Biochemist: The site on this family 4 N-acetylmuramoyl-L-alanine amidase from Coprothermobacter mixes nonpolar helical surface with lysines and glutamates. How does a minibinder cover the greasy parts while accommodating the charges?

The target is MWELTPDTKILSESKLTWLELQKGLKGTPMEVLAPTFVCAEKLSKVNALLLTSVAVLESGWGKSALSKRTKNLFGFQAYDRNPSGAKVFISYEEGIFFVAEYIRTRYATAGGAYYKGGTLKAMGSLWASDPQWTQKVCSVAATLRRRAQ

The starting binder is EDEDEDEDLSDESKREIKQVMRDALSGDPDARDFLEELLADDDDDDEEELEERLAKIVKAGSPELAKIVKAMAEAGEEAFDKFLKLLDKIKKR

This is the structural model for those sequences.
Amino acid sequence: MWELTPDTKILSESKLTWLELQKGLKGTPMEVLAPTFVCAEKLSKVNALLLTSVAVLESGWGKSALSKRTKNLFGFQAYDRNPSGAKVFISYEEGIFFVAEYIRTRYATAGGAYYKGGTLKAMGSLWASDPQWTQKVCSVAATLRRRAQ
Amino acid sequence: EDEDEDEDLSDESKREIKQVMRDALSGDPDARDFLEELLADDDDDDEEELEERLAKIVKAGSPELAKIVKAMAEAGEEAFDKFLKLLDKIKKR
């Protein structure tokens, strides 16, 4: 439910309602996006808690200047050497749907270019250079749980 | 009798979803023309037509999907949950 571990399957059901997820995001710029994360799970099968936790980590709860300017909550195509190369979306919702589908096809499906077993840990090994990235995503999920209580 | 539970997105529910979309977006000029095209249907009130149109939007990764999701969420919990069931059917196809 509210738990992520390194072994969590990327393609899985979070079992969260959008209202529960919204409570975890209350008071942040991402609060109004909880329905979108749940819809993205329906469409892509990527766990909504996973998607949300990654977006929170990568965007500083939607507060970073980069995410506000680009509507890119995931730092998608932003690199340390060229952060201006981050993909720009028309809306946050479009970005969420795009990145969820990208994660499904490239990281979570056998045959995808970045597939290494379909777990959060496997995704993290190729998604980020930070060796603590997976642990940080799991910690965000725990924070979201506490905020929704 | 229990088979009706699996097909809980009746024609009546689809008409409710369409009406919720119209009501929720009638004051949003950015969404109105798009929804009129999506919901412009004089001939058939067939569920396949709504599902077909929405499926094309989902497949294309259309920015209009984001507008639809926002509108359905603003319409309230019950309407959004029916919309989620519609999305489940689209992904099964």

Structural biologist: Mainly with its fourth and fifth helices, which lie against the target's Trp18, Pro35, Cys39, Leu43 and Phe97, while the binder's Asp88 pairs with the target's Lys42. All structures and effects here are computed, by comparing predicted interfaces, and none is measured.

Biochemist: What does L65P do in the binder's fourth helix?

Structural biologist: By the model, the variant is less likely to bind. Leu65 rests on the target's Phe97, whereas with proline no reliable placement emerges. Proline lacks a backbone NH and may distort the helix as well as shorten the side chain.

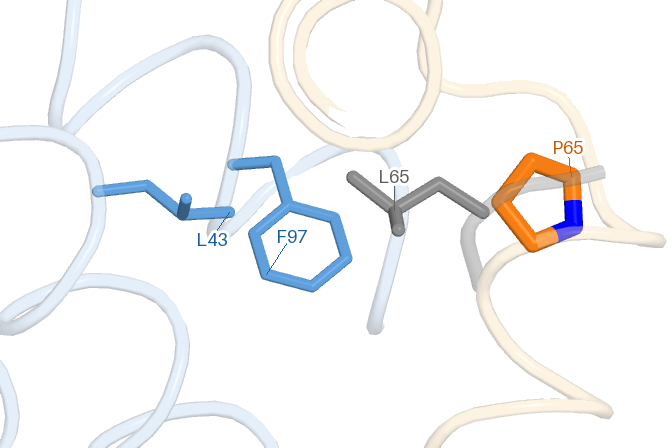
L65P near the target's Leu43 and Phe97, with the old side chain gray, the new one orange and target residues blue. The close-ups each come from a single predicted structure, whose polar contacts are dashed; the text follows the consensus of the predictions, so the two can differ.

Biochemist: And A66M, F80Y and D88Y together?

Structural biologist: Predicted binding becomes much less likely. In the parent, still the starting design, Ala66 meets the target's Glu93, Phe80 covers its Trp18, Pro35 and Cys39, and Asp88 makes the salt bridge. The variant's position is uncertain. Added bulk or the lost charge pair could be responsible, but the effects are inseparable.

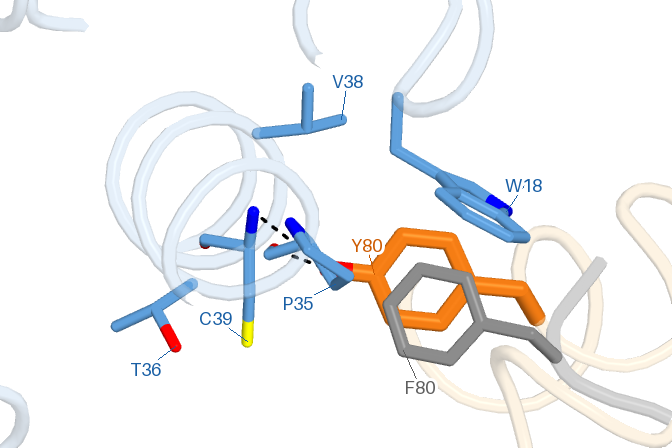
F80Y with the target's Trp18, Pro35, Thr36, Val38 and Cys39.

Biochemist: What about V69D, L87S and D88W?

Structural biologist: That variant is far less likely to bind, and the model cannot place it with confidence. Val69 normally touches the target's Cys39 and Phe97, and Leu87 its Cys39 and Leu43. Polar replacements plausibly suit those surfaces poorly, though the salt bridge is removed too.

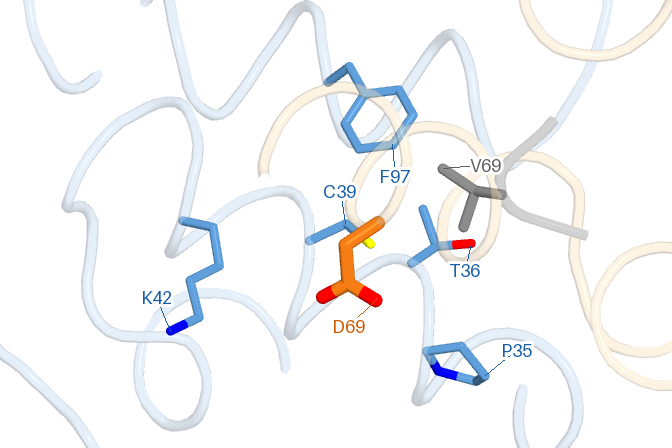
V69D laid onto the parent's pose, with the target's Pro35, Thr36, Cys39, Lys42 and Phe97.

Biochemist: Suppose we combine A66Q, F83M and L84I.

Structural biologist: The predicted chance of binding drops steeply. The parent's Ala66 sits against the target's Glu93, Phe83 grazes Cys39, and Leu84 lies on Val38, Cys39 and Lys42. No dependable arrangement replaces these contacts. Glutamine may crowd alanine's spot, or the reshaped nonpolar residues may fit badly.

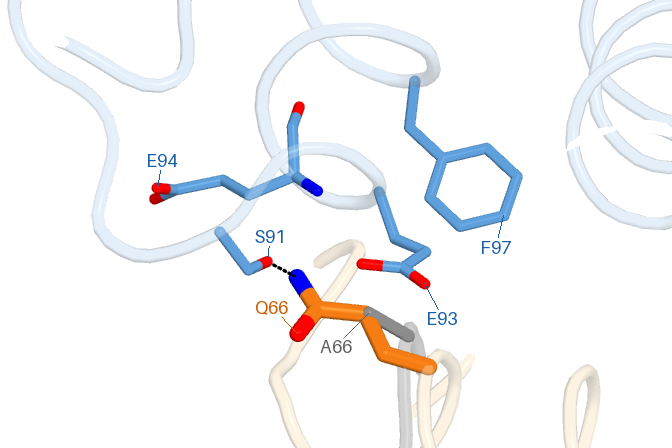
A66Q beside the target's Ser91, Glu93, Glu94 and Phe97.

Biochemist: How do L65Y, V69N and L87D fare?

Structural biologist: The model makes binding far less likely and settles on no trustworthy complex. Three aliphatic residues that collectively cover the target's Phe97, Cys39 and Leu43 all acquire polar groups. Stripping water from those groups is probably costly, although no single substitution can be blamed.

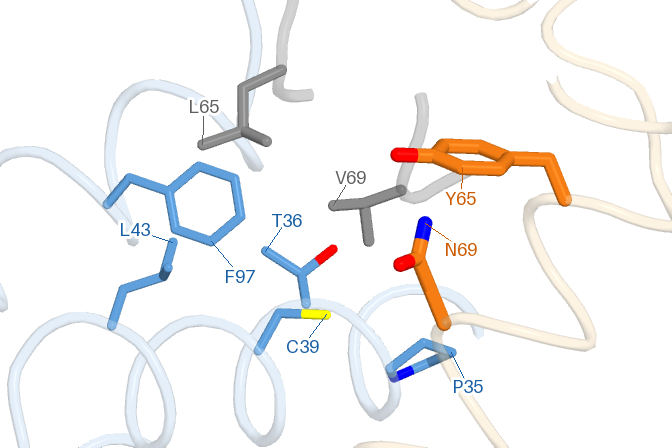
V69N and L65Y laid onto the parent's pose, with the target's Pro35, Thr36, Cys39, Leu43 and Phe97.

Biochemist: And L87K by itself?

Structural biologist: It too is much less likely to bind, by the model. Leu87's packing on the target's Cys39 and Leu43 gives way to an unresolved binding mode. This isolates position 87 and suggests it needs a nonpolar side chain, consistent with the serine and aspartate variants.

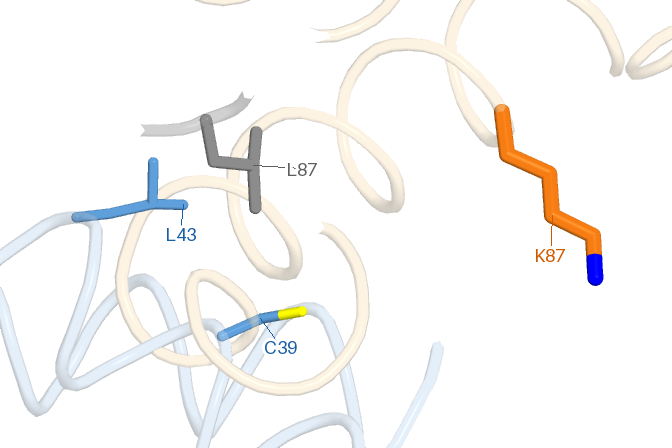
L87K laid onto the parent's pose, with the target's Cys39 and Leu43.

Biochemist: What happens with E77L, in the fifth helix?

Structural biologist: The modelled likelihood of binding is about the same. Glu77 already touches the target's Leu19, and leucine reaches Trp18 as well. Extra nonpolar contact here brings no evident gain, so the parent keeps glutamate.

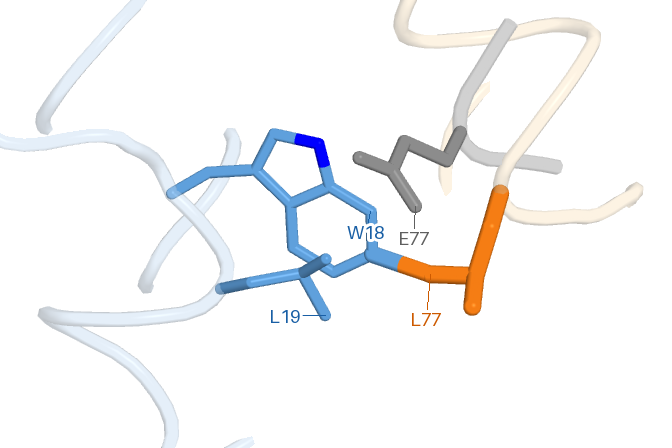
E77L next to the target's Trp18 and Leu19.

Biochemist: What about E64Q, in the fourth helix?

Structural biologist: This variant is more likely to bind, by the model, and becomes the parent. Neither side chain touches the target consistently, but the binder's Val69 gains contact with the target's Pro35. Removing a charge from an acidic binder might help indirectly; the contacts leave the cause unclear.

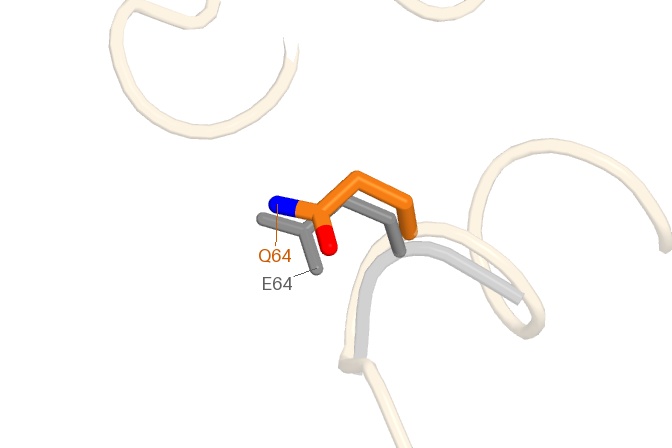
E64Q, with no target residue close enough to be drawn.

Biochemist: On that parent, what does L65W do?

Structural biologist: Binding is predicted to be less likely, so leucine stays. Tryptophan still meets the target's Phe97, and the binder's Pro63 picks up the target's Ile90, but the binder's Lys91 loses Leu43. Perhaps the large ring shifts the binder. Alongside proline, this suggests that leucine's shape matters.

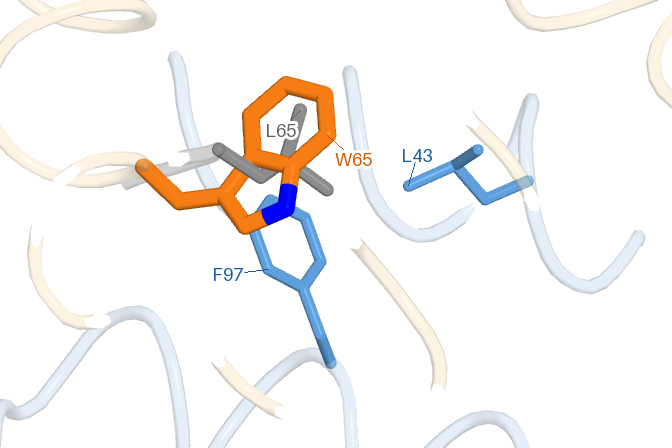
L65W with the target's Leu43 and Phe97.

Biochemist: And F80L?

Structural biologist: The model rates it less likely to bind. Leucine keeps the target's Trp18 and Pro35 but loses Cys39. The binder's Phe83 and Leu87 also lose Cys39, and Leu84 loses Val38. Asp88 gains a salt bridge to Lys42 relative to this parent, apparently too little to offset the looser packing. Phe80 remains.

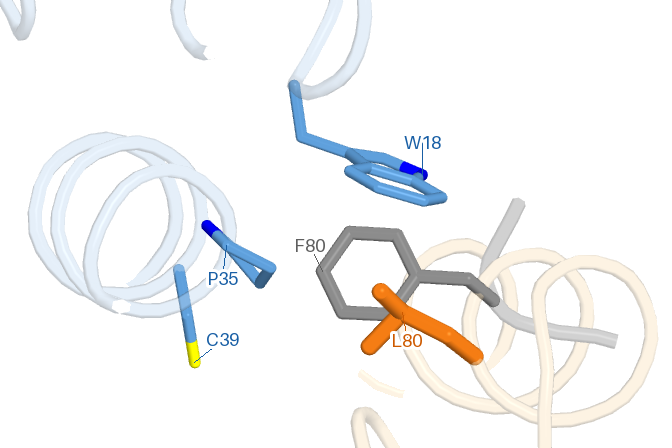
F80L with the target's Trp18, Pro35 and Cys39.

Biochemist: What about K91G, near the binder's C-terminus?

Structural biologist: The variant is more likely to bind in the prediction, and is the new parent. Lys91 leans on the target's Leu43, while glycine only brushes Lys42, Leu43 and Lys45. The binder's Ile90 now packs against Leu43. Dropping a long, positive side chain near two target lysines may ease repulsion and let the helix end settle.

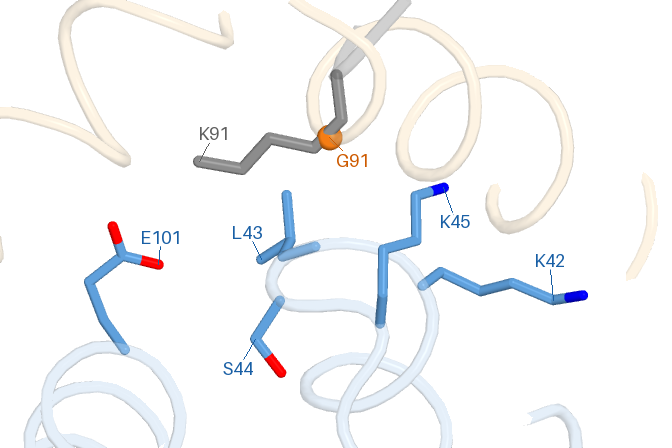
K91G near the target's Lys42, Leu43, Ser44, Lys45 and Glu101.

Biochemist: How about F80T, L87I and I90V together?

Structural biologist: By the model, binding is more likely, and all three carry forward. Thr80 holds the target's Trp18 and Pro35 but gives up Cys39. Ile87 keeps Cys39 and Leu43 and adds Lys42, while Val90 only skims Leu43, where isoleucine packs.

Elsewhere, the binder's Ala66 gains the target's Glu94 and Phe97, Val69 trades Cys39 for Thr36, Ala73 loses Trp18, and Phe83 loses Cys39. The helices seem to reseat. Since F80L also loses Cys39 yet fares worse, shrinking position 80 is no general rule, and the credit belongs to the combination.

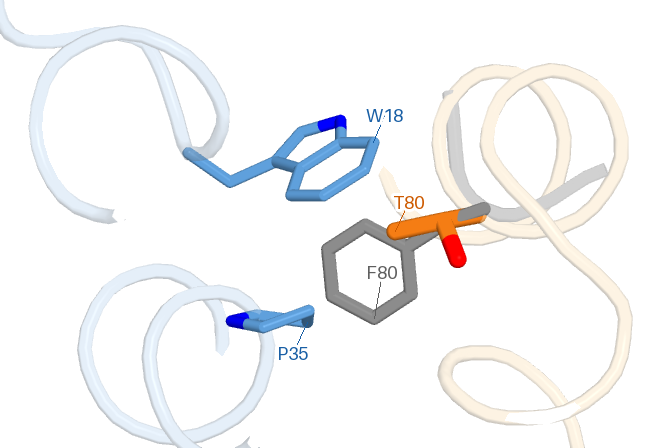
F80T with the target's Trp18 and Pro35, the old binder laid onto the new pose.

Biochemist: What does E78D change?

Structural biologist: The variant is about as likely to bind, by the model. Neither acid at this fifth-helix position has a lasting target contact, and the charge is conserved, which probably explains the indifference. Glu78 stays.

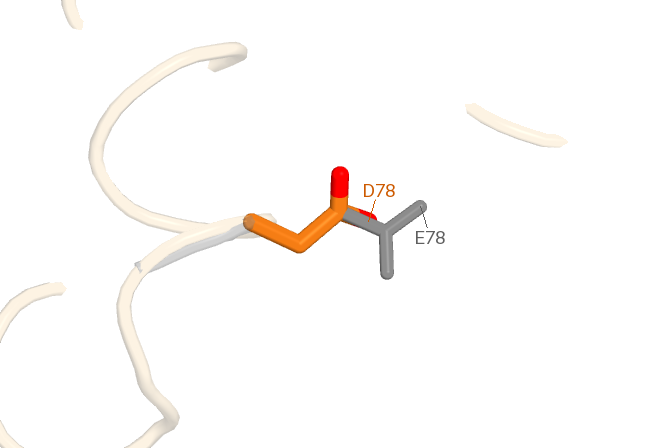
E78D, with no target residue near enough to show.

Biochemist: And P63A, in the fourth helix?

Structural biologist: The predicted chance of binding is essentially unchanged. Pro63 has no steady partner in this parent, and alanine just grazes the target's Glu94, seemingly too lightly to matter. Proline is kept.

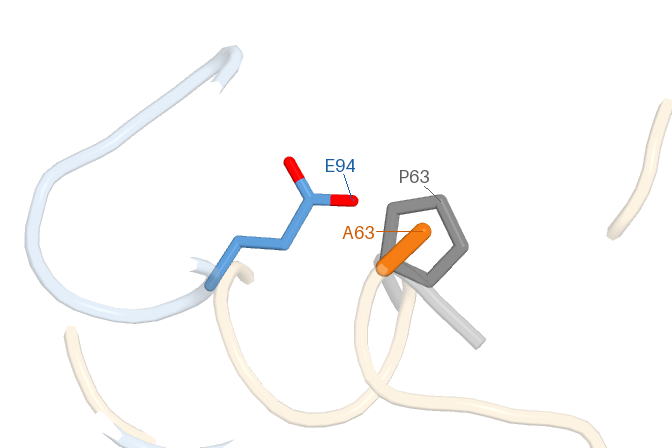
P63A beside the target's Glu94.

Biochemist: What about E51I, in the third helix?

Structural biologist: The model finds it neither clearly more nor less likely to bind. Neither residue engages the target steadily, although the binder's Val90 packs more fully on Leu43. The substitution is not retained.

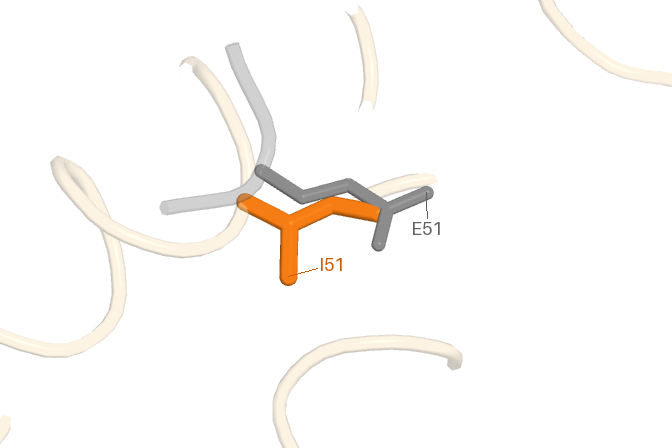
E51I, with no target residue within drawing range.

Biochemist: Which design comes out best overall?

Structural biologist: The one carrying E64Q, F80T, L87I, I90V and K91G. By the model, it is far more likely to bind than the starting design, and its interface is confidently predicted.

Its sequence is EDEDEDEDLSDESKREIKQVMRDALSGDPDARDFLEELLADDDDDDEEELEERLAKIVKAGSPQLAKIVKAMAEAGEEATDKFLKLIDKVGKR

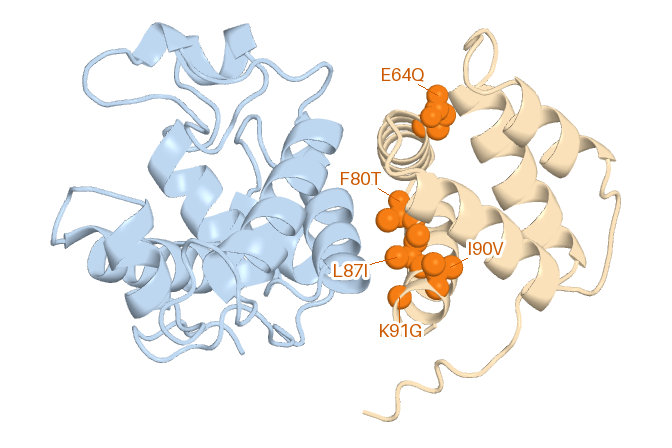
The whole final complex, with the target pale blue, the binder pale orange and side chains that differ from the start as orange spheres.

Biochemist: So what does this target want from a binder?

Structural biologist: The predictions favor aliphatic side chains over its nonpolar surface. The binder's Leu65, Ala66 and Val69 gather around the target's Phe97, with Val69 also on Pro35 and Thr36. Leu84 covers the target's Trp18, Val38 and Cys39, Ile87 spans Cys39, Lys42 and Leu43, and Val58 adds to Leu43. Thr80 suits Trp18 and Pro35, at least alongside Ile87 and Val90.

Polar contacts complete the modelled interface: the binder's Asp81 hydrogen-bonds to the target's Trp18, Asp88 pairs with Lys42, and the Gly91 backbone bonds to Lys45. Glycine is favored over lysine there, and glutamine over glutamate at binder position 64.

The predictions argue against lysine at binder position 87, proline or tryptophan at 65, and leucine alone at 80. Bulk at 66, polar groups at 69 and aromatics at 88 also look risky, though that evidence comes only from combined substitutions.